Side-chain swaps in a nanobody against the toxin RelG

The target was RelG, a bacterial toxin.

Target sequence: MGYKVTWHETAVEDLRRLDEAGAREFVDKVDDHLSEDPLALGKPLKGIFRGLFRYRCGDYRVIYSIDRQEERLVVLTVGHGKEVYRKPG

The binder was a 118-residue nanobody, numbered here sequentially along its chain.

Starting design: QVQLVQSGGGLVQAGGSLRLSCAASVRLSDLLYIGWYRQAPGKQRELVADILNFGLALYADSGKGRFTISRDNAKNTVYLQMNRLKPEDTAVYYCHAKTRGGGGIEAWGQGTQVTVSS

The site on RelG had a hydrophobic patch (Trp7, Val12, Leu15, Val27), a basic Arg24, an acidic stretch (Asp28, Asp31, Asp32, Glu36) and a strand edge at Val5. The binder's CDR2 initially covered the patch, CDR1 lay over Arg24 through Asp31, and CDR3 reached the acids and the strand. All structures and binding outcomes here were computed, and none was measured.

1. Lysine in place of the binder's Tyr33, with phenylalanine in place of Tyr59: no predicted effect on binding. Tyr33 had packed against and hydrogen-bonded to the target's Arg24 and Asp28. Lys33 formed a salt bridge with Asp28 but sat near the like charge of Arg24, and the binder's Lys98 lost its own bridge to Asp28. Phe59 gained a backbone hydrogen bond to the target's Glu20. Gains and losses may have cancelled, and the starting design remained the running best.

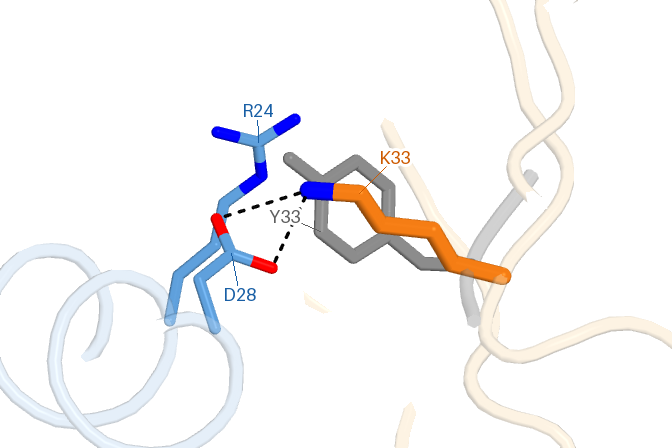
Lysine in place of Tyr33 near Arg24 and Asp28, with the old side chain gray, the new one orange and target residues blue. Throughout, dashed lines are the polar contacts of just the one model drawn; some don't hold up in repeat predictions, and the text doesn't count them.

2. Isoleucine in place of Phe54, with asparagine in place of Leu58, was predicted to weaken binding. Phe54 had rested on the target's Trp7, Val12 and Leu15, and Leu58 on Glu20 and Ala23. The variant could not be placed reliably, so lost hydrophobic contact was only a possible cause.

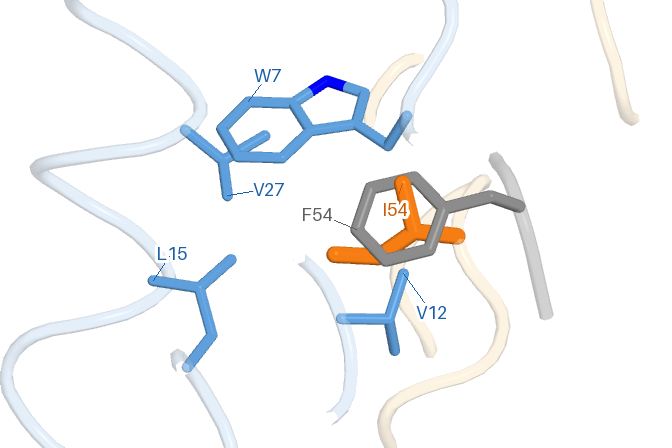
Isoleucine in place of Phe54, with the target's Trp7, Val12, Leu15 and Val27.

3. With threonine in place of Ala57, the binder was expected to hold on about as tightly as the running best. Alanine had made no steady contact and threonine only grazed the target's Glu20, so the swap added little and was dropped.

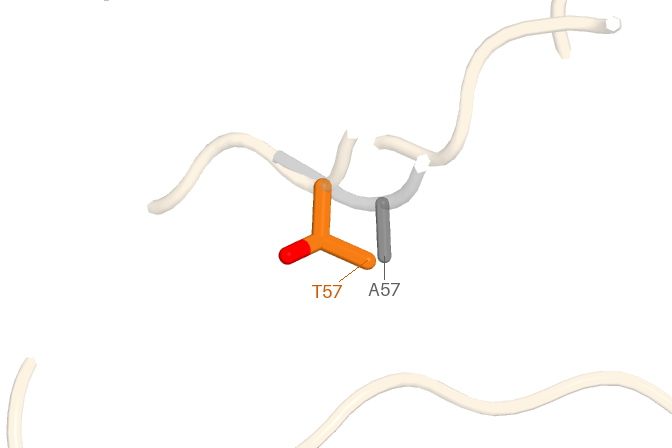
Threonine in place of Ala57, with no target residue near enough to draw.

4. Glycine in place of Asp50: unfavorable in the prediction. Asp50 had packed against the target's Arg24 and formed a salt bridge with it. No dependable pose emerged, but as a lone swap it suggested that Arg24 needed its acidic partner, although glycine could also have loosened the binder's strand.

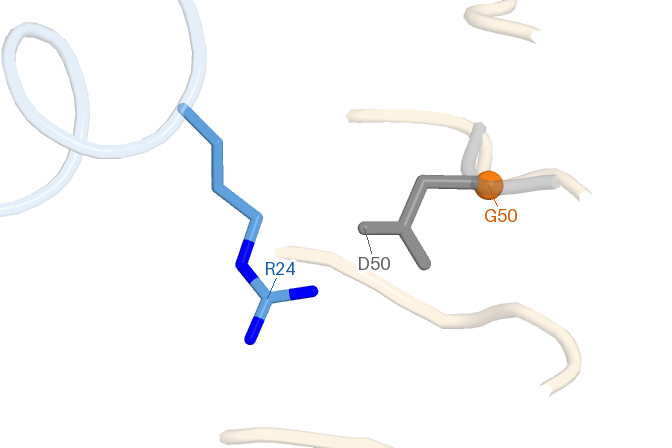
Glycine in place of Asp50, laid onto the earlier pose beside the target's Arg24.

5. Leucine in place of Phe54, glycine in place of Tyr59 and isoleucine in place of Thr99 together weakened predicted binding. Of the old residues, only Phe54 had made substantial contact, on the hydrophobic patch. The new pose was uncertain, and no single swap could be blamed.

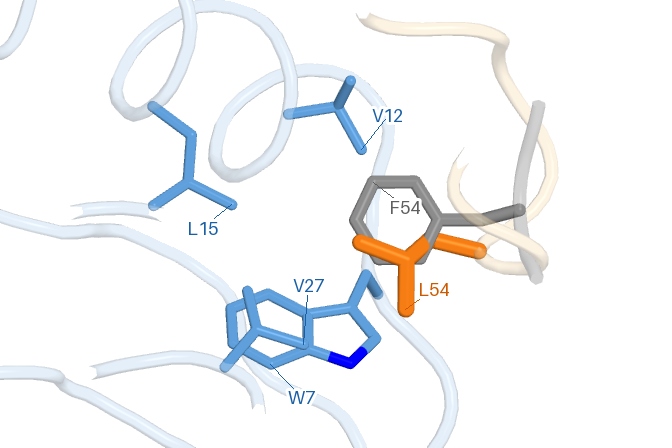
Leucine in place of Phe54, with the target's Trp7, Val12, Leu15 and Val27.

6. With lysine in place of Gly103, the modelled grip was about that of the running best. Both residues merely brushed the target's Asp32. The added positive charge found no salt bridge, and the swap was not kept.

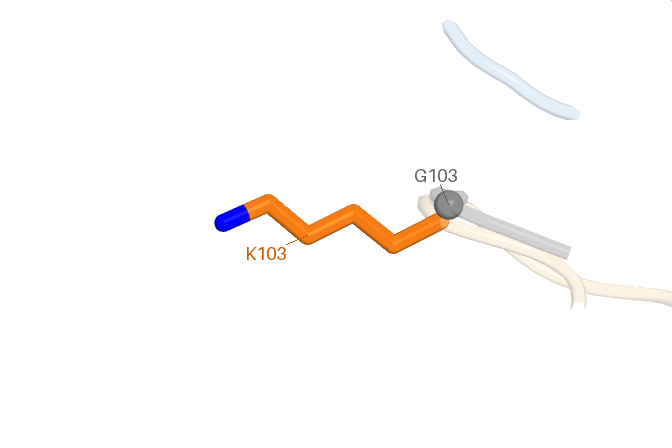
Lysine in place of Gly103, with no target residue within drawing range.

7. Arginine in place of Tyr33, tryptophan in place of Tyr59 and glutamine in place of Arg100: predicted to be favorable. Arg33 traded tyrosine's contacts for a salt bridge with the target's Asp28, despite nearby Arg24, and Trp59 made a backbone hydrogen bond to Glu20. Gln100 gave up a hydrogen bond to the backbone of Val5 but removed a like-charge encounter with Lys4. The binder's Leu47 and Leu52 gained packing on Arg24 and Val27, respectively. Variant 1 had made similar gains, so the difference may have been the relief near Lys4 or the survival of Lys98's bridge to Asp28. All three swaps entered the running best.

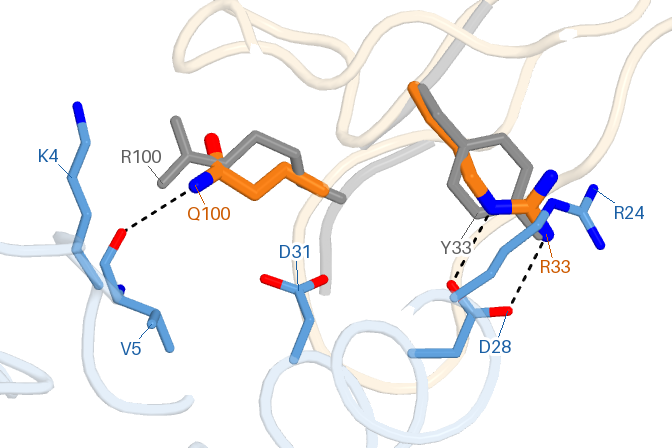
Arginine in place of Tyr33 and glutamine in place of Arg100, with the target's Lys4, Val5, Arg24, Asp28 and Asp31.

8. Arginine in place of Trp59, with tyrosine in place of Gln100, was expected to weaken binding. Trp59 had bonded to the target's Glu20 through backbone, while Gln100 had only skimmed Val5 and Asp31. With no trustworthy pose, the contacts offered no explanation.

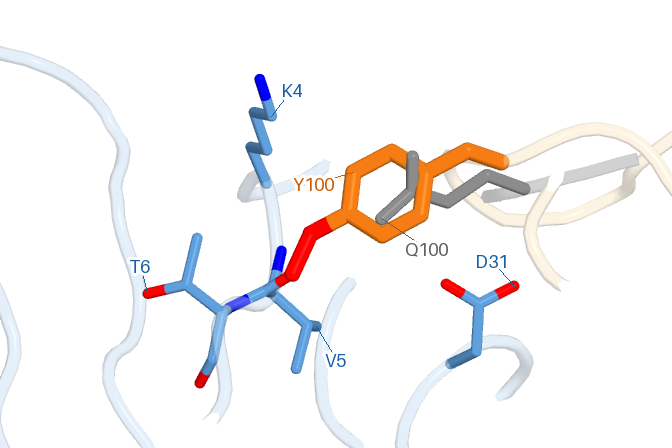
Tyrosine in place of Gln100, with the target's Lys4, Val5, Thr6 and Asp31.

9. With tyrosine in place of Phe54 and isoleucine in place of Leu58, the binder was predicted to hold on more loosely. Tyr54 kept the patch contacts and added the target's Val27. However, Ile58 and Asp50 no longer packed on Arg24, and the binder's Leu32 and Lys98 lost contacts with Asp28. These losses plausibly outweighed the gain.

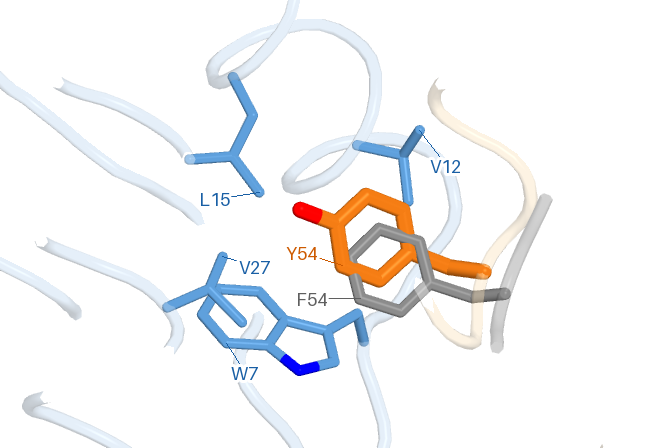
Tyrosine in place of Phe54, with the target's Trp7, Val12, Leu15 and Val27.

10. Tyrosine in place of Phe54, alone: computed to be unfavorable. The variant's placement was unresolved. One inference was that a hydroxyl fitted poorly while this ring sat against the target's Trp7 and Val12, since burying a polar group without a partner is costly.

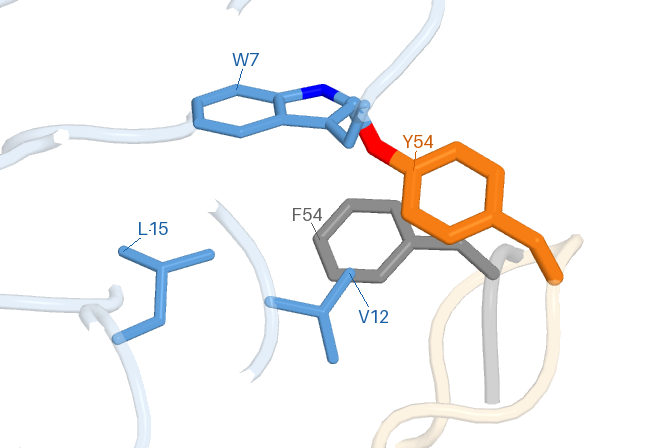
Tyrosine in place of Phe54, with the target's Trp7, Val12 and Leu15.

11. Isoleucine in place of Phe54, with tyrosine in place of Leu58, left predicted binding about unchanged. Ile54 kept the target's Trp7 and Val12 but lost Leu15, while Tyr58 added Ala21 to its contacts with Glu20 and Arg24. The binder's Trp59 and Gly102 lost backbone hydrogen bonds. The larger residue at 58 may have offset these losses, but neither swap was carried forward.

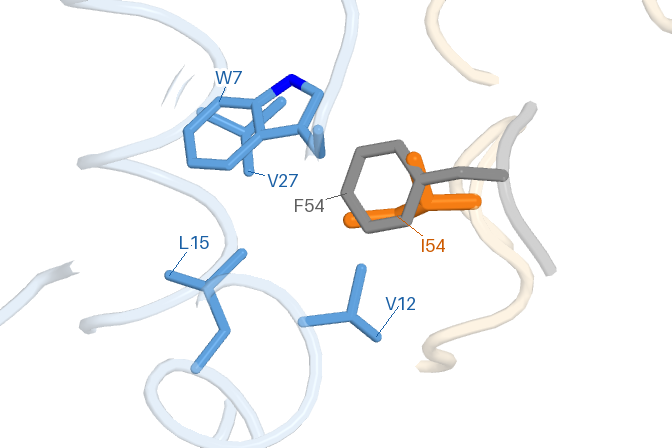
Isoleucine in place of Phe54, with the target's Trp7, Val12, Leu15 and Val27.

12. With tyrosine in place of Phe54 and aspartate in place of Gly103, the predicted hold was far looser. No credible pose was found. The drop exceeded that for Tyr54 alone, suggesting that Asp103 added harm, perhaps through repulsion from the target's Asp32 and neighboring acids.

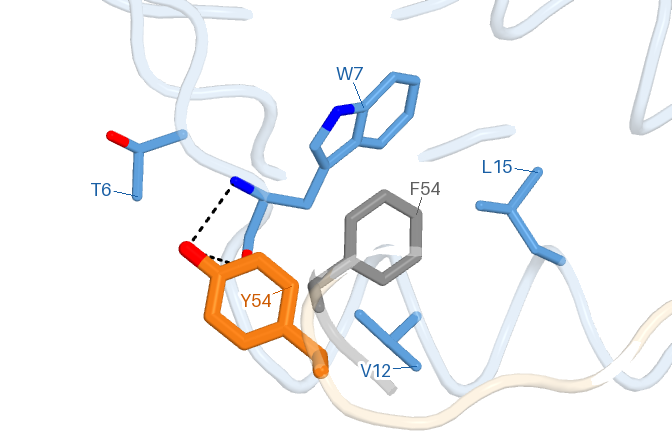
Tyrosine in place of Phe54, with the target's Thr6, Trp7, Val12 and Leu15.

13. Lysine in place of Phe54, phenylalanine in place of Trp59 and lysine in place of Gly101: strongly unfavorable by prediction. The complex could not be modelled with confidence. A charge on the hydrophobic patch was one suspect, and another was added bulk at Gly101, whose backbone had bonded to the target's Asp31.

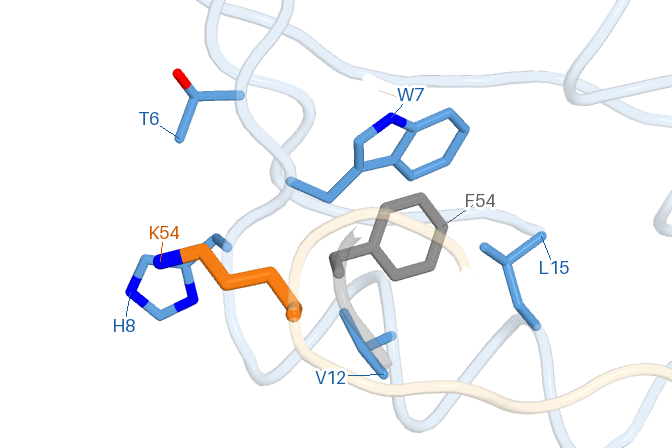
Lysine in place of Phe54, with the target's Thr6, Trp7, His8, Val12 and Leu15.

14. Tryptophan in place of Leu32, leucine in place of Gln100 and lysine in place of Gly101 were predicted to weaken binding greatly. Leu32 had fitted against the target's Val27, Asp28 and Asp31. Crowding there or at 101 was plausible, but the pose was too doubtful to tell.

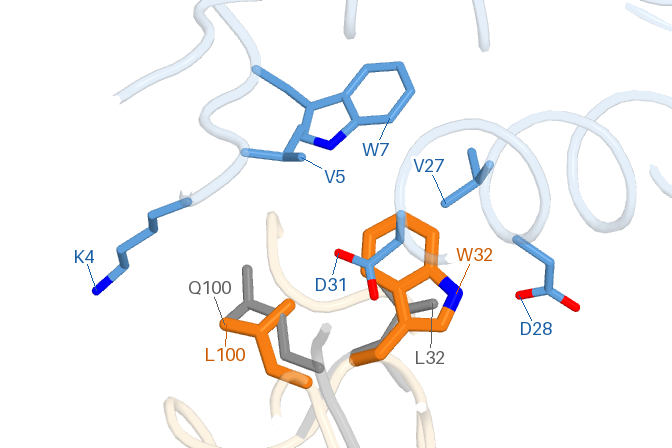
Tryptophan in place of Leu32 and leucine in place of Gln100, laid onto the earlier pose by the target's Lys4, Val5, Trp7, Val27, Asp28 and Asp31.

15. With phenylalanine in place of Asn53 and arginine in place of Gly103, the binder was expected to hold on more tightly. Asn53 had lacked steady contact, whereas Phe53 packed on the target's Trp7, Leu15 and Val27. Arg103 formed a salt bridge with Glu36 and a backbone-to-backbone hydrogen bond with Asp31. The pose shifted: the binder's Phe54 left Trp7 and Val12 and gained a backbone hydrogen bond to Arg16, while Leu52 moved from Val27 to Ala23 and Arg24. Either swap could have driven the gain, and both joined the running best.

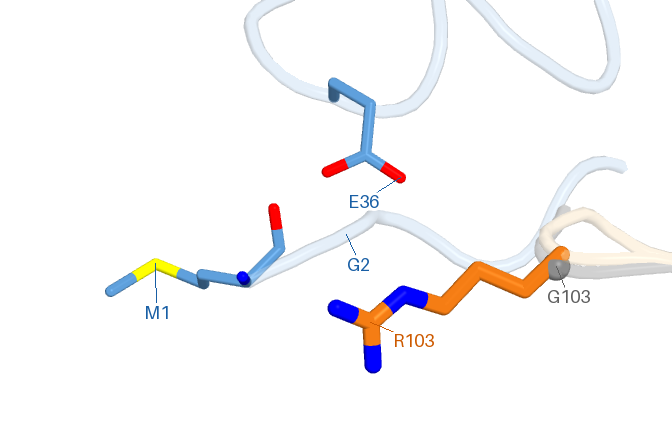
Arginine in place of Gly103, with the old binder laid onto the new pose near the target's Met1, Gly2 and Glu36.

16. Tyrosine in place of Phe54, on this new background: strongly favorable in the prediction. Tyr54 kept the packing on the target's Leu15 and Arg16 and the backbone bond to Arg16, but lost Ala23, and the binder's Leu58 lost Ala21. These contacts did not explain the large gain. The contrast with variant 10 suggested that the shifted ring, now away from Trp7 and Val12, could accommodate a hydroxyl. This became the running best.

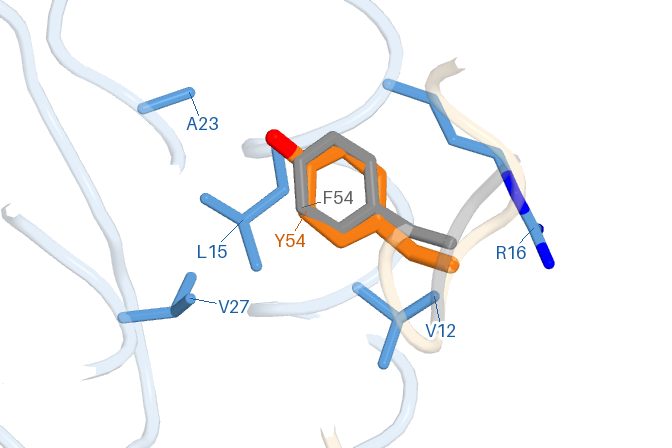
Tyrosine in place of Phe54, with the target's Val12, Leu15, Arg16, Ala23 and Val27.

17. Tyrosine in place of Phe53, phenylalanine in place of Tyr54 and arginine in place of Gly102 greatly weakened predicted binding. The pose shifted again. Tyr53 kept the target's Trp7 and bonded to the backbone of Val5 but left Leu15 and Val27, while Phe54 returned to Trp7 and Val12. Arg102 lay against Glu36 without glycine's backbone bond to Asp31, and the binder's Lys98 lost its bridge to Asp28. The swaps appeared jointly to undo the previous arrangement.

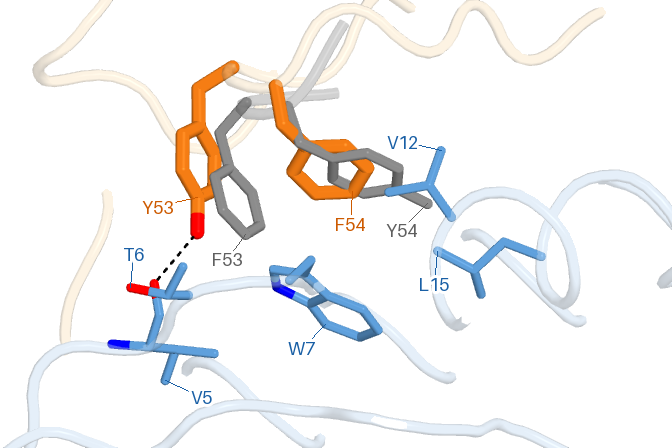
Phenylalanine in place of Tyr54 and tyrosine in place of Phe53, with the old binder laid onto the new pose by the target's Val5, Thr6, Trp7, Val12 and Leu15.

Variant 16 was the best overall, with a confidently modelled interface and predicted binding far stronger than at the start. It carried Arg33, Phe53, Tyr54, Trp59, Gln100 and Arg103.

Final design: QVQLVQSGGGLVQAGGSLRLSCAASVRLSDLLRIGWYRQAPGKQRELVADILFYGLALWADSGKGRFTISRDNAKNTVYLQMNRLKPEDTAVYYCHAKTQGGRGIEAWGQGTQVTVSS

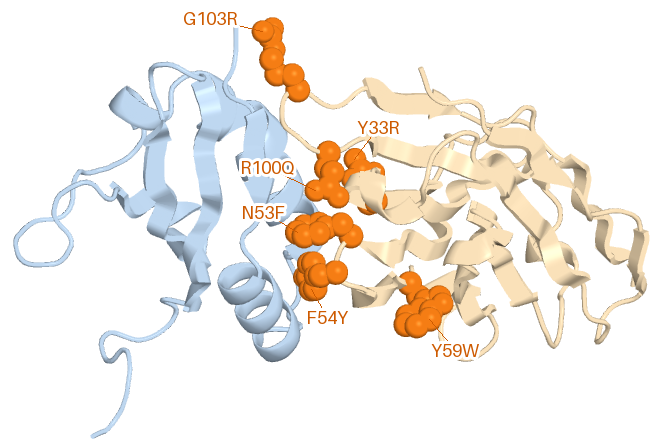
The final complex, with the target pale blue, the binder pale orange and side chains that differ from the start as orange spheres.

The predictions favored phenylalanine at binder position 53 on the target's Trp7, Leu15 and Val27 and, in that pose, tyrosine at 54 beside Leu15 and Arg16. Around the target's Arg24 they favored an acid at 50, a hydrogen-bonding Tyr37 and leucines at 47, 52 and 58, with Leu32 on neighboring Val27. The acidic stretch was matched by the binder's Arg33, Lys98 and Arg103, while glycines at 101 and 102 made backbone bonds to Asp31. Several of these residues were never varied, or were changed only in combination.

The predictions argued against removing Asp50, placing an acid at 103, or using Tyr54 while it still faced Trp7 and Val12. Less certainly, they disfavored bulk at 32, 101 or 102, a charge at 54, and a positive side chain near the target's Lys4.